The target is a PTS EIIA type-4 domain-containing protein from Enterococcus: MEKEPWIIVVTHGFFGKELLNSAKMILGEIKNAYGFALEHSMSPEELYASIAEEVKDAPEKSVIFVDLFGGTPSNVALKLSKERNFQLISGVSLPMLIEFEMSRLQKDHSYAVEKCMDAAKSGVRDVVQEFENKEK

The starting design is a 72-residue minibinder: GLEYRIERQAKMHNRLKRQLRAAEAELNRLQAAGASPYDVFGAELTVETVDSIKSTAKGDLEQLIADWRAEQ

Backbone model:
């Protein structure tokens, strides 16, 4: 049986590591999931090396989630994605990680990326407006 | 294998069931107390959100079991 695709989160600072911790608060244990922080003094090459070593056993179609499209995490992740046949998604959020964790465990997880992107979009709501609409 | 994935999905589903029960209990408490519309709305959203995630986990678990049975 092919292993589930890994969750790899790469962000400016520790945001991604804490986001994974938040997902675990809801779902419990999440295996094959790693966070990497771009720290103030870290070069792109240092970030690349730390990720590459930790994810050397990750299967093809593992997903790198990054915070900001076009930033250093994204550029480093793009290189790894090309080398390892990983997928790369920006704009990581808690709904995105929750959905991907569940979807990647399916026997057929070919739609897991699409599902998690949809979950991220659906999770962005104007909560005050919804409350005001219900009060009418 | 599928047994491993079934075990993980079942644990998630069980955890979400507990969270749903807790969210429902909090909504009921607030309603019985005559809590503000803001408090009730927030509790209703929590129940709805947790229930949605839990229902997805249940459906995923059922699909994994069906896939496992088909491989027997």
């Amino acid at each position: 049986m092919e292993k589930e695709p890994w969750i790899i989160v790469v962000t400016h600072g520790f945001f991604g590591k804490e986001l994974l911790n938040s997902a675990k608060m809801i779902l419990g244990e999440i295996k094959n999931a790693y966070g990497f922080a771009l720290e103030h003094s870290m070069s792109p090459e240092e970030l690349y090396a730390s990720i590459a070593e930790e994810v050397k056993d990750a299967p093809e179609k593992s997903v790198i989630f990054v915070d900001l499209f076009g930033g250093t995490p994204s550029n480093v992740a793009l290189k790894l994605s090309k080398e390892r046949n990983f997928q790369l998604i920006s704009g990581v959020s808690l709904p995105m990680l929750i959905e991907f964790e569940m979807s990647r465990l399916q026997k057929d997880h070919s739609y897991a990326v699409e599902k998690c992107m949809d979950a991220a979009k659906s999770g962005v709501r104007d909560v005050v407006q919804e409350f005001e609409n219900k009060e009418k | 294998g599928l047994e491993y994935r079934i075990e993980r999905q079942a644990k998630m589903h069980n955890r979400l069931k507990r969270q749903l029960r807790a969210a429902e209990a909090e909504l009921n408490r607030l309603q019985a107390a005559g809590a503000s519309p803001y408090d009730v709305f927030g509790a209703e959203l929590t129940v709805e959100t947790v229930d949605s995630i839990k229902s997805t986990a249940k459906g995923d678990l059922e699909q994994l079991i069906a896939d496992w049975r088909a491989e027997q």

The binder lays two helices across the target. Helix 1 meets the target's N-terminal loop, its Met25 to Lys31 stretch, and the helix bearing Glu101, Met102 and Leu105. Binder helix 2 runs from target Phe131 and Lys134, past Met102, to the loop at Gln106 and Lys107.

All structures and binding outcomes here are computer predictions, not measurements. Each variant makes one swap in the parent, the best design so far.

## Q19L in helix 1

Binder Gln19 hydrogen-bonds to the backbone of target Ile26. Would the Q19L variant be a stronger or a weaker candidate for binding? Neither; it is predicted to be about equivalent, and the parent stays. Leucine rests against Ile26, so a nonpolar contact may roughly repay the lost hydrogen bond.

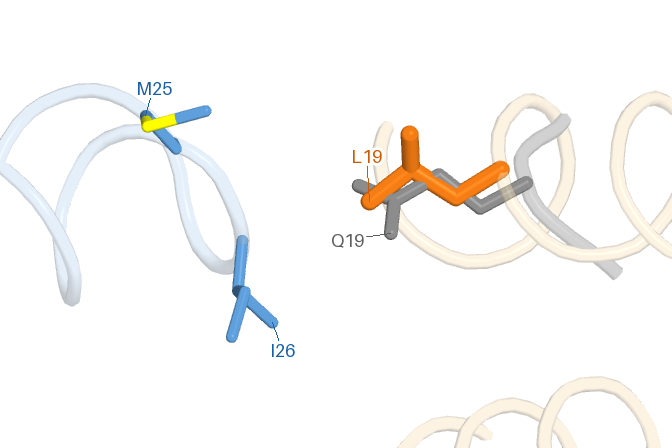
Q19L, with the old side chain in gray, the new one in orange, and target Met25 and Ile26 in blue. Only one of the repeated predictions is pictured each time, with dashes for its possible hydrogen bonds; the description keeps to bonds found in a majority of the models.

## R5Y in helix 1

Binder Arg5 hydrogen-bonds to the target backbone at Glu2, Leu105 and Gln106, and leans on Leu105. Does R5Y weaken or strengthen binding? It strengthens predicted binding, and this variant becomes the parent.

Tyrosine keeps the Leu105 contact and hydrogen-bonds to the backbone of target Lys3 and Glu4. It also lies against Glu4 and bonds to its side chain. A rigid ring with a polar tip probably suits this meeting of helix and N-terminal loop.

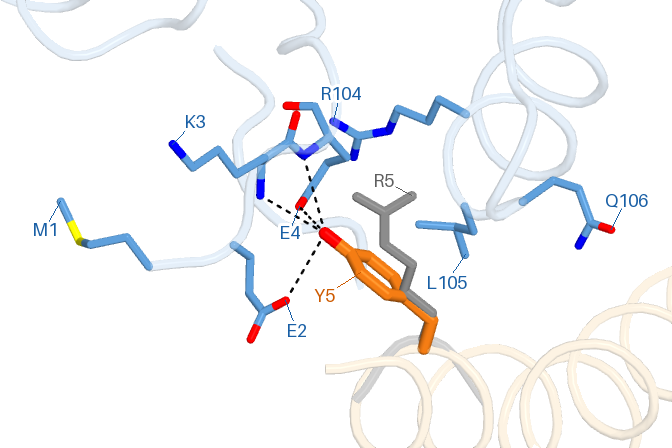
R5Y with target Met1 to Glu4 and Arg104 to Gln106.

## D67H in helix 2

Binder Asp67 sits against target Lys107. If you try D67H, what do you anticipate? A steep predicted decline, so aspartate stays. The binder can no longer be placed reliably, leaving no new contacts to read. A negative charge beside the lysine may be what matters.

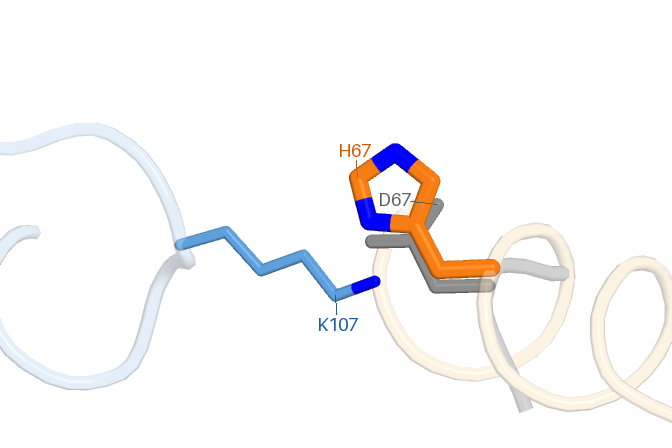
D67H beside target Lys107.

## M12L in helix 1

Binder Met12 nestles among target Leu27, Glu101 and Met102. Should we expect M12L to bind less well than the parent? Yes, far weaker binding is predicted, and the swap is dropped. No convincing complex emerges. Leucine is also hydrophobic, so its shorter reach or different shape may be the trouble.

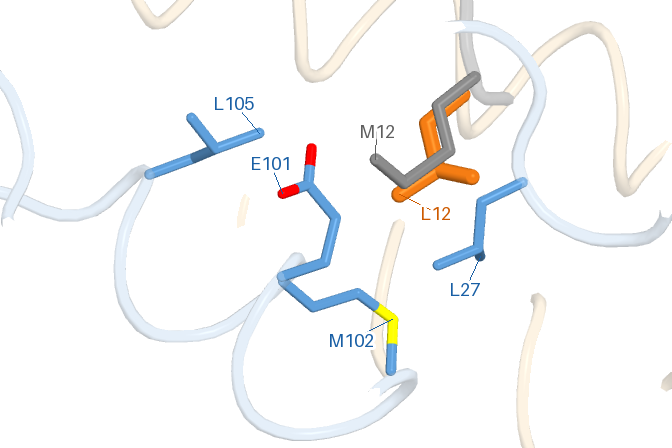
M12L among target Leu27, Glu101, Met102 and Leu105.

## Y38Q in helix 2

Binder Tyr38 lies against target Phe131. Does binding survive Y38Q intact? Yes, predicted binding holds, though without a gain the parent keeps tyrosine. Glutamine also touches Phe131, suggesting that this contact does not require an aromatic partner.

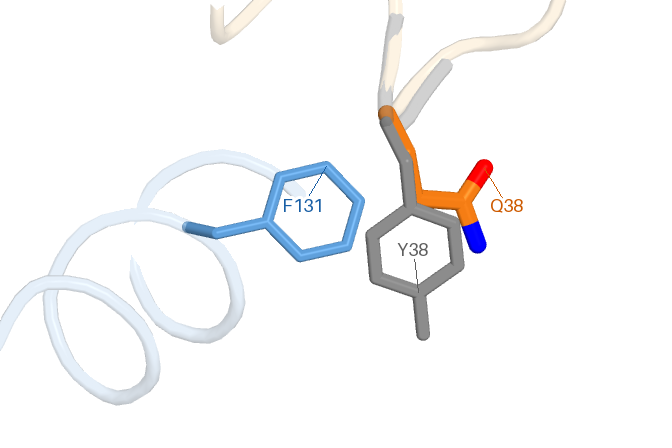
Y38Q beside target Phe131.

## F41R in helix 2

Binder Phe41 covers target Glu130, Phe131 and Lys134. Can anyone tell me whether F41R loses or gains affinity? It loses predicted affinity and is set aside.

Arginine still touches Phe131 and Lys134, but brings a positive charge close to that lysine. The lysine's salt bridge shifts from binder Glu44 to Glu48, and binder Pro37 and Ile53 lose some packing. Repulsion and the missing ring plausibly both contribute.

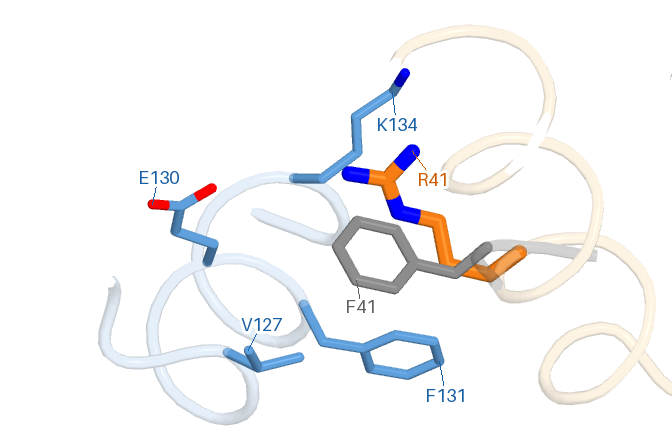
F41R with target Val127, Glu130, Phe131 and Lys134.

## L2H in helix 1

Binder Leu2 rests on target Lys107. Would L2H make a stronger or a weaker candidate? Weaker, the prediction says, so leucine remains. Histidine only grazes Lys107. Leucine likely fits better against the hydrocarbon stem of the lysine side chain.

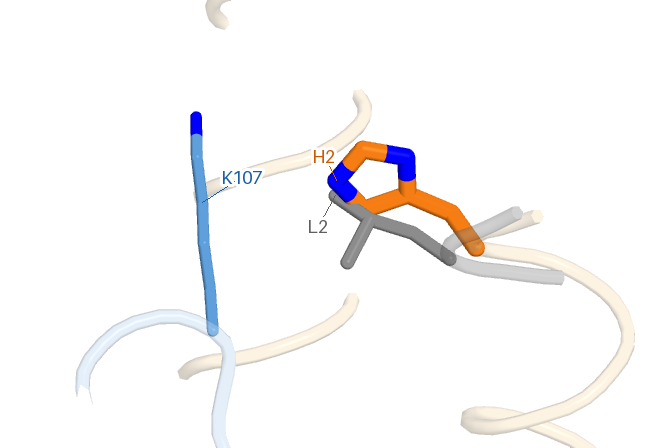
L2H beside target Lys107.

## L64W in helix 2

Binder Leu64 touches target Gln106. Does L64W weaken or strengthen binding? It weakens modelled binding and is not kept.

Tryptophan reaches target Met1, Gln106 and Lys107 and hydrogen-bonds to the Leu105 backbone, while binder Tyr4 and Asp60 gain hydrogen bonds. But binder Leu2 leaves Lys107, and binder Tyr5 loses its packing and backbone bond with target Glu4. The large ring seems to disturb contacts worth more than those it adds.

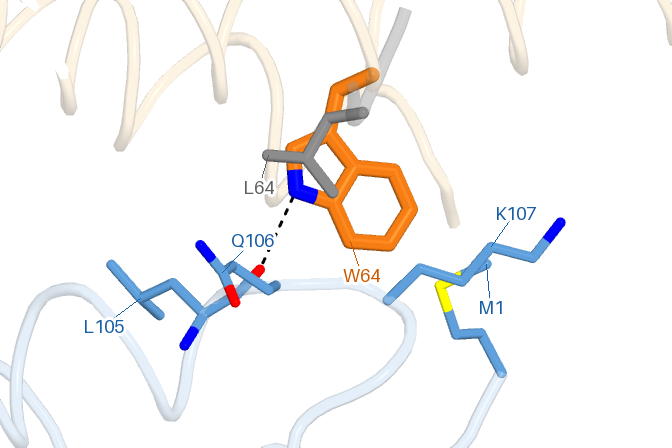
L64W with target Met1, Leu105, Gln106 and Lys107.

## Y4D in helix 1

In the parent, binder Tyr4 lies against target Glu2. What would you anticipate from Y4D? A decline in computed binding, so tyrosine stays.

Aspartate merely brushes target Lys31. Binder Tyr5 gains a bond to the Glu2 backbone, but binder Arg8 loses its salt bridge to target Glu101, and binder Leu2 and Ile53 lose packing. A short acid may be ill suited to a target loop carrying Glu2 and Glu4.

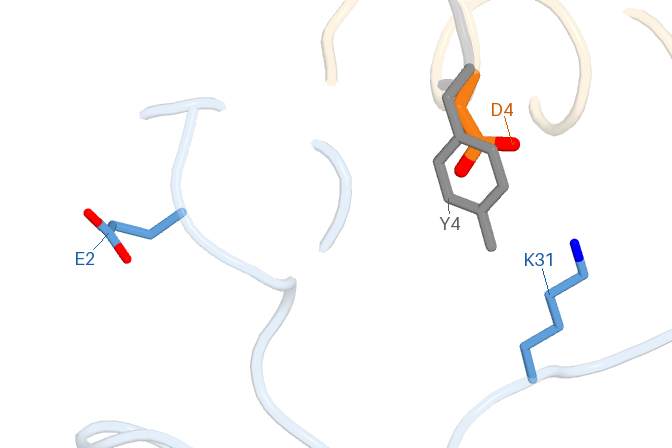
Y4D with target Glu2 and Lys31.

## R8N in helix 1

Binder Arg8 forms salt bridges with target Glu4 and Glu101 and touches Lys31 and Leu105, though it sits near the target's like-charged Arg104. Should we expect R8N to bind less well? Yes, much weaker binding is predicted, and arginine is retained. The variant has no dependable bound arrangement. Short, neutral asparagine presumably cannot link the two glutamates.

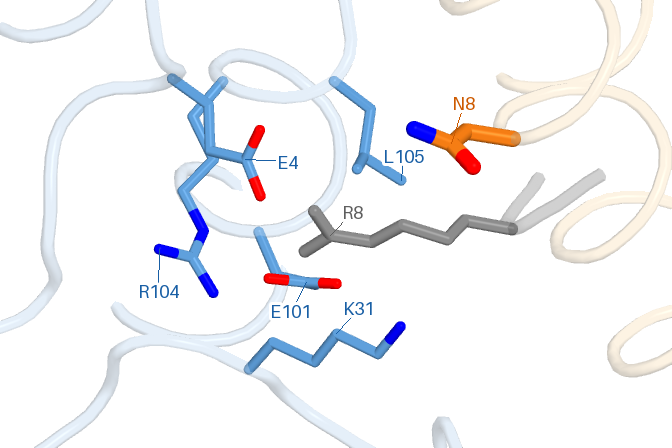
R8N among target Glu4, Lys31, Glu101, Arg104 and Leu105.

## D60Y in helix 2

Binder Asp60 touches target Gln106 and hydrogen-bonds to it through its own backbone. Does binding survive D60Y intact? Yes, and it is predicted to improve, making R5Y/D60Y the parent.

Tyrosine preserves those contacts, lies across target Met102 and Ser103, and hydrogen-bonds to Glu99. Elsewhere, binder Gln9 meets target Leu105, and binder Glu48 forms a salt bridge with target Arg125. The gain probably comes from covering helix surface beyond aspartate's reach.

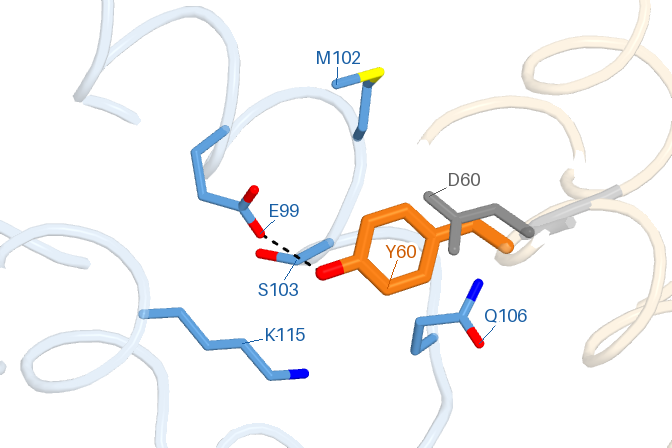
D60Y with target Glu99, Met102, Ser103 and Gln106.

## P37E in helix 2

Binder Pro37 touches target Phe131. Who can tell me whether P37E loses or gains affinity? Neither is predicted, and proline stays. Glutamate gives up Phe131 and sits near the target's like-charged Glu135, while binder Tyr5 gains a bond to the backbone of target Glu2. This edge of the interface appears forgiving.

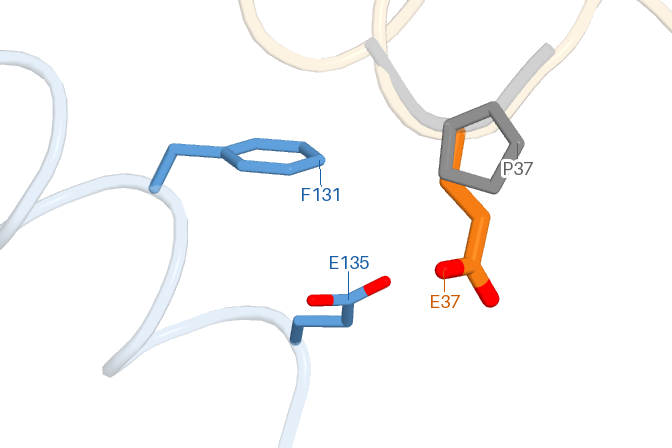
P37E beside target Phe131 and Glu135.

## A57R in helix 2

Binder Ala57 only just reaches target Met102. Would A57R be a stronger or a weaker candidate? Far weaker by prediction, so alanine remains.

Arginine does press against Met102, and binder Tyr5, Arg8 and Gln9 pick up contacts. However, binder Met12 loses target Leu27 and Met102, and Tyr5 loses its bond to the side chain of target Glu4. Alanine's small size probably leaves room for the center of the interface to close.

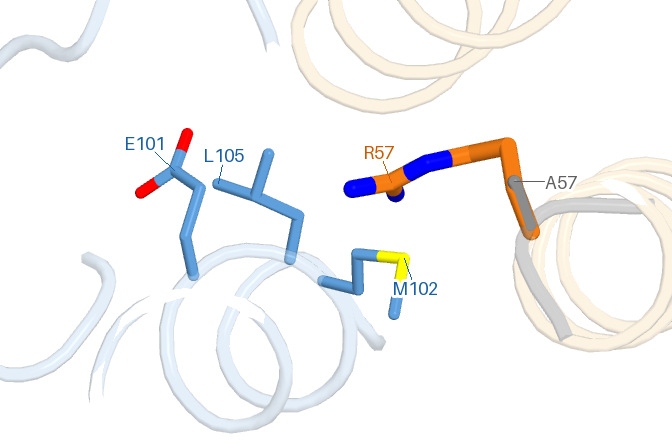
A57R with target Glu101, Met102 and Leu105.

## R15H in helix 1

Binder Arg15 hydrogen-bonds to the backbone of target Met25 and Ile26 and lies along Leu27 and Gly28. Does R15H weaken or strengthen binding? It weakens predicted binding and is discarded.

Histidine keeps all but the Met25 bond, which passes to binder Gln19, and the bridge from binder Glu48 to target Arg125 disappears. Arginine's long reach and several hydrogen-bond donors likely serve this run of backbone better.

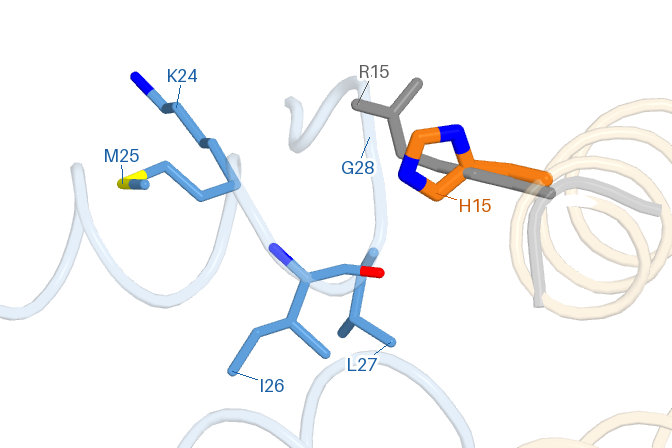
R15H along target Lys24 to Gly28.

## M12F in helix 1

Binder Met12 still contacts target Leu27, Glu101 and Met102. If you try M12F, what do you anticipate? Essentially no change in predicted binding, so methionine stays.

Phenylalanine keeps those partners and adds target Leu105. Binder Gln9 shifts to Met102, while binder Leu16 and Glu48 lose contacts. Since leucine fares so poorly here, the position seems to need reach as well as hydrophobicity.

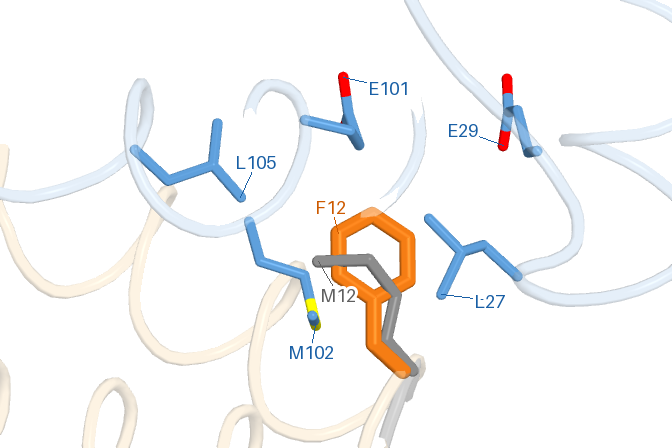
M12F among target Leu27, Glu101, Met102 and Leu105.

## L64I in helix 2

Binder Leu64 rests against target Gln106. Should we expect L64I to bind less well than the parent? No, comparable binding is predicted, and the parent is unchanged. Isoleucine makes the same contact. Set beside tryptophan, this suggests that moderate size matters more here than exact branching.

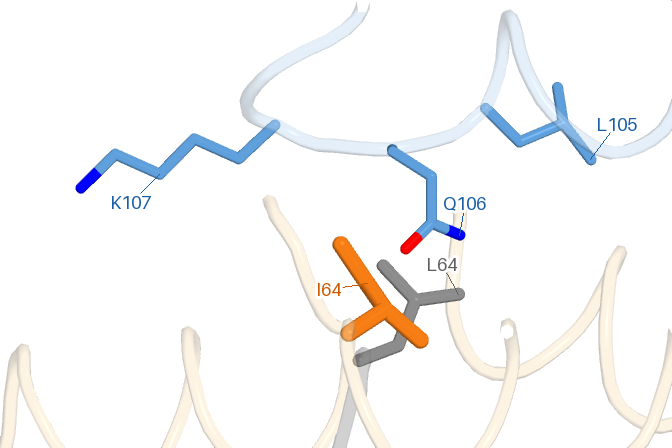
L64I with target Leu105, Gln106 and Lys107.

## Q19L on the R5Y/D60Y parent

Binder Gln19 still hydrogen-bonds to the backbone of target Ile26. Does binding survive Q19L intact in this parent? Yes, and predicted binding improves, so R5Y/Q19L/D60Y takes over.

Leucine again settles against Ile26. Binder Gln9 leaves target Leu105 and binder Glu48 leaves target Arg125, so those contacts appear dispensable. The local exchange matches the earlier, neutral Q19L, and the contacts do not explain the difference. A swap's value can depend on the rest of the design.

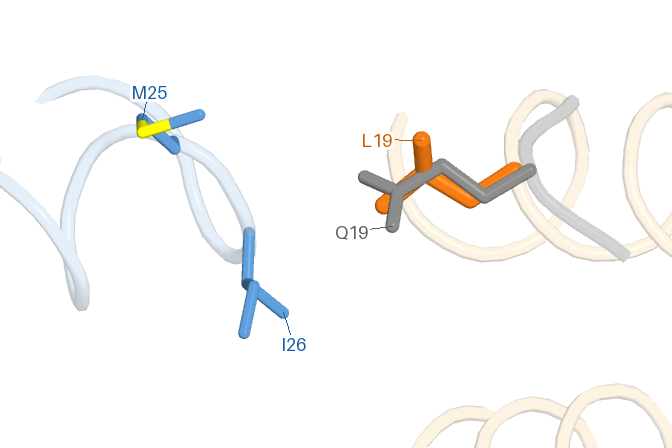
Q19L beside target Met25 and Ile26.

## Y5R in helix 1

Binder Tyr5 now touches target Met1, Glu4 and Leu105, and hydrogen-bonds to both the backbone and side chain of Glu4. Can you tell me whether Y5R loses or gains affinity? It loses predicted affinity, so tyrosine stays.

Arginine touches Leu105 and bonds to the target backbone there and at Gln106, and binder Gln9 and Leu64 also reach Leu105. But position 5 lets go of the N-terminal loop, supporting the idea that tyrosine's advantage lies around Glu4.

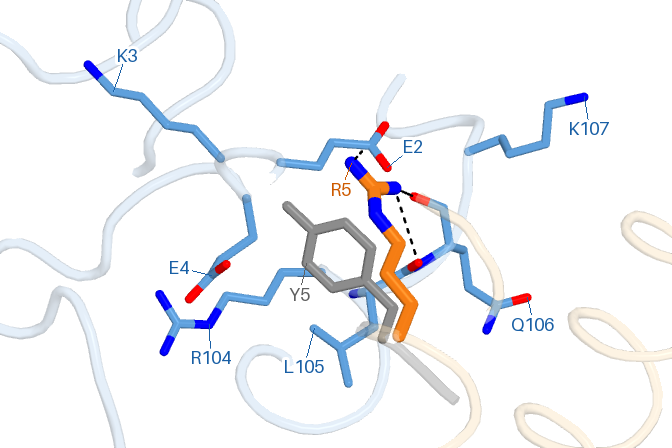
Y5R with target Glu2 to Glu4 and Arg104 to Lys107.

## The resulting design

The best design overall is R5Y/Q19L/D60Y, predicted to bind far better than the start: GLEYYIERQAKMHNRLKRLLRAAEAELNRLQAAGASPYDVFGAELTVETVDSIKSTAKGYLEQLIADWRAEQ

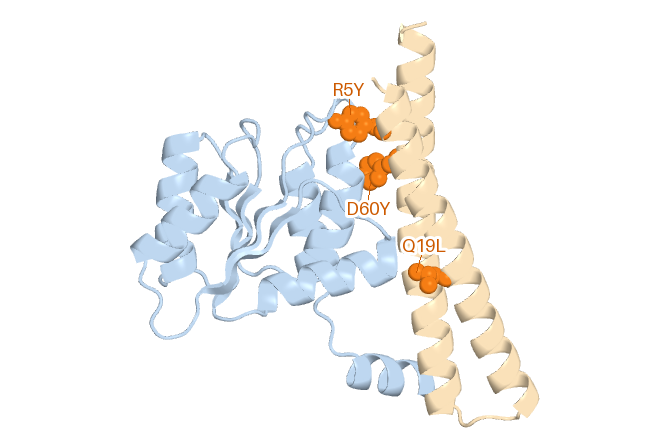
The final complex, with the target in pale blue, the binder in pale orange, and side chains that differ from the start as orange spheres.

## What does this target want from a binder?

On binder helix 1, the predictions favor Arg8 between target Glu4 and Glu101, a long hydrophobic residue (methionine or phenylalanine) at 12, and Arg15 along the backbone of target Met25 and Ile26. They also favor tyrosines at 4 and 5 by the target's N-terminal loop and, with R5Y/D60Y in place, leucine at 19.

On binder helix 2, they favor Tyr60 reaching toward target Glu99, a small residue at 57, leucine or isoleucine at 64, and Phe41 against target Phe131. Target Lys107 appears best served by keeping binder Asp67 and Leu2. Binder positions 37 and 38 tolerate the polar swaps tried.

The predictions argue against bulk at binder positions 57 and 64, shorter side chains at 8, 12 and 15, histidine at 2 or 67, and like charges that put an acid at 4 or a base at 41. New contacts tend not to pay when they displace those of binder Tyr5, Arg8 or Met12.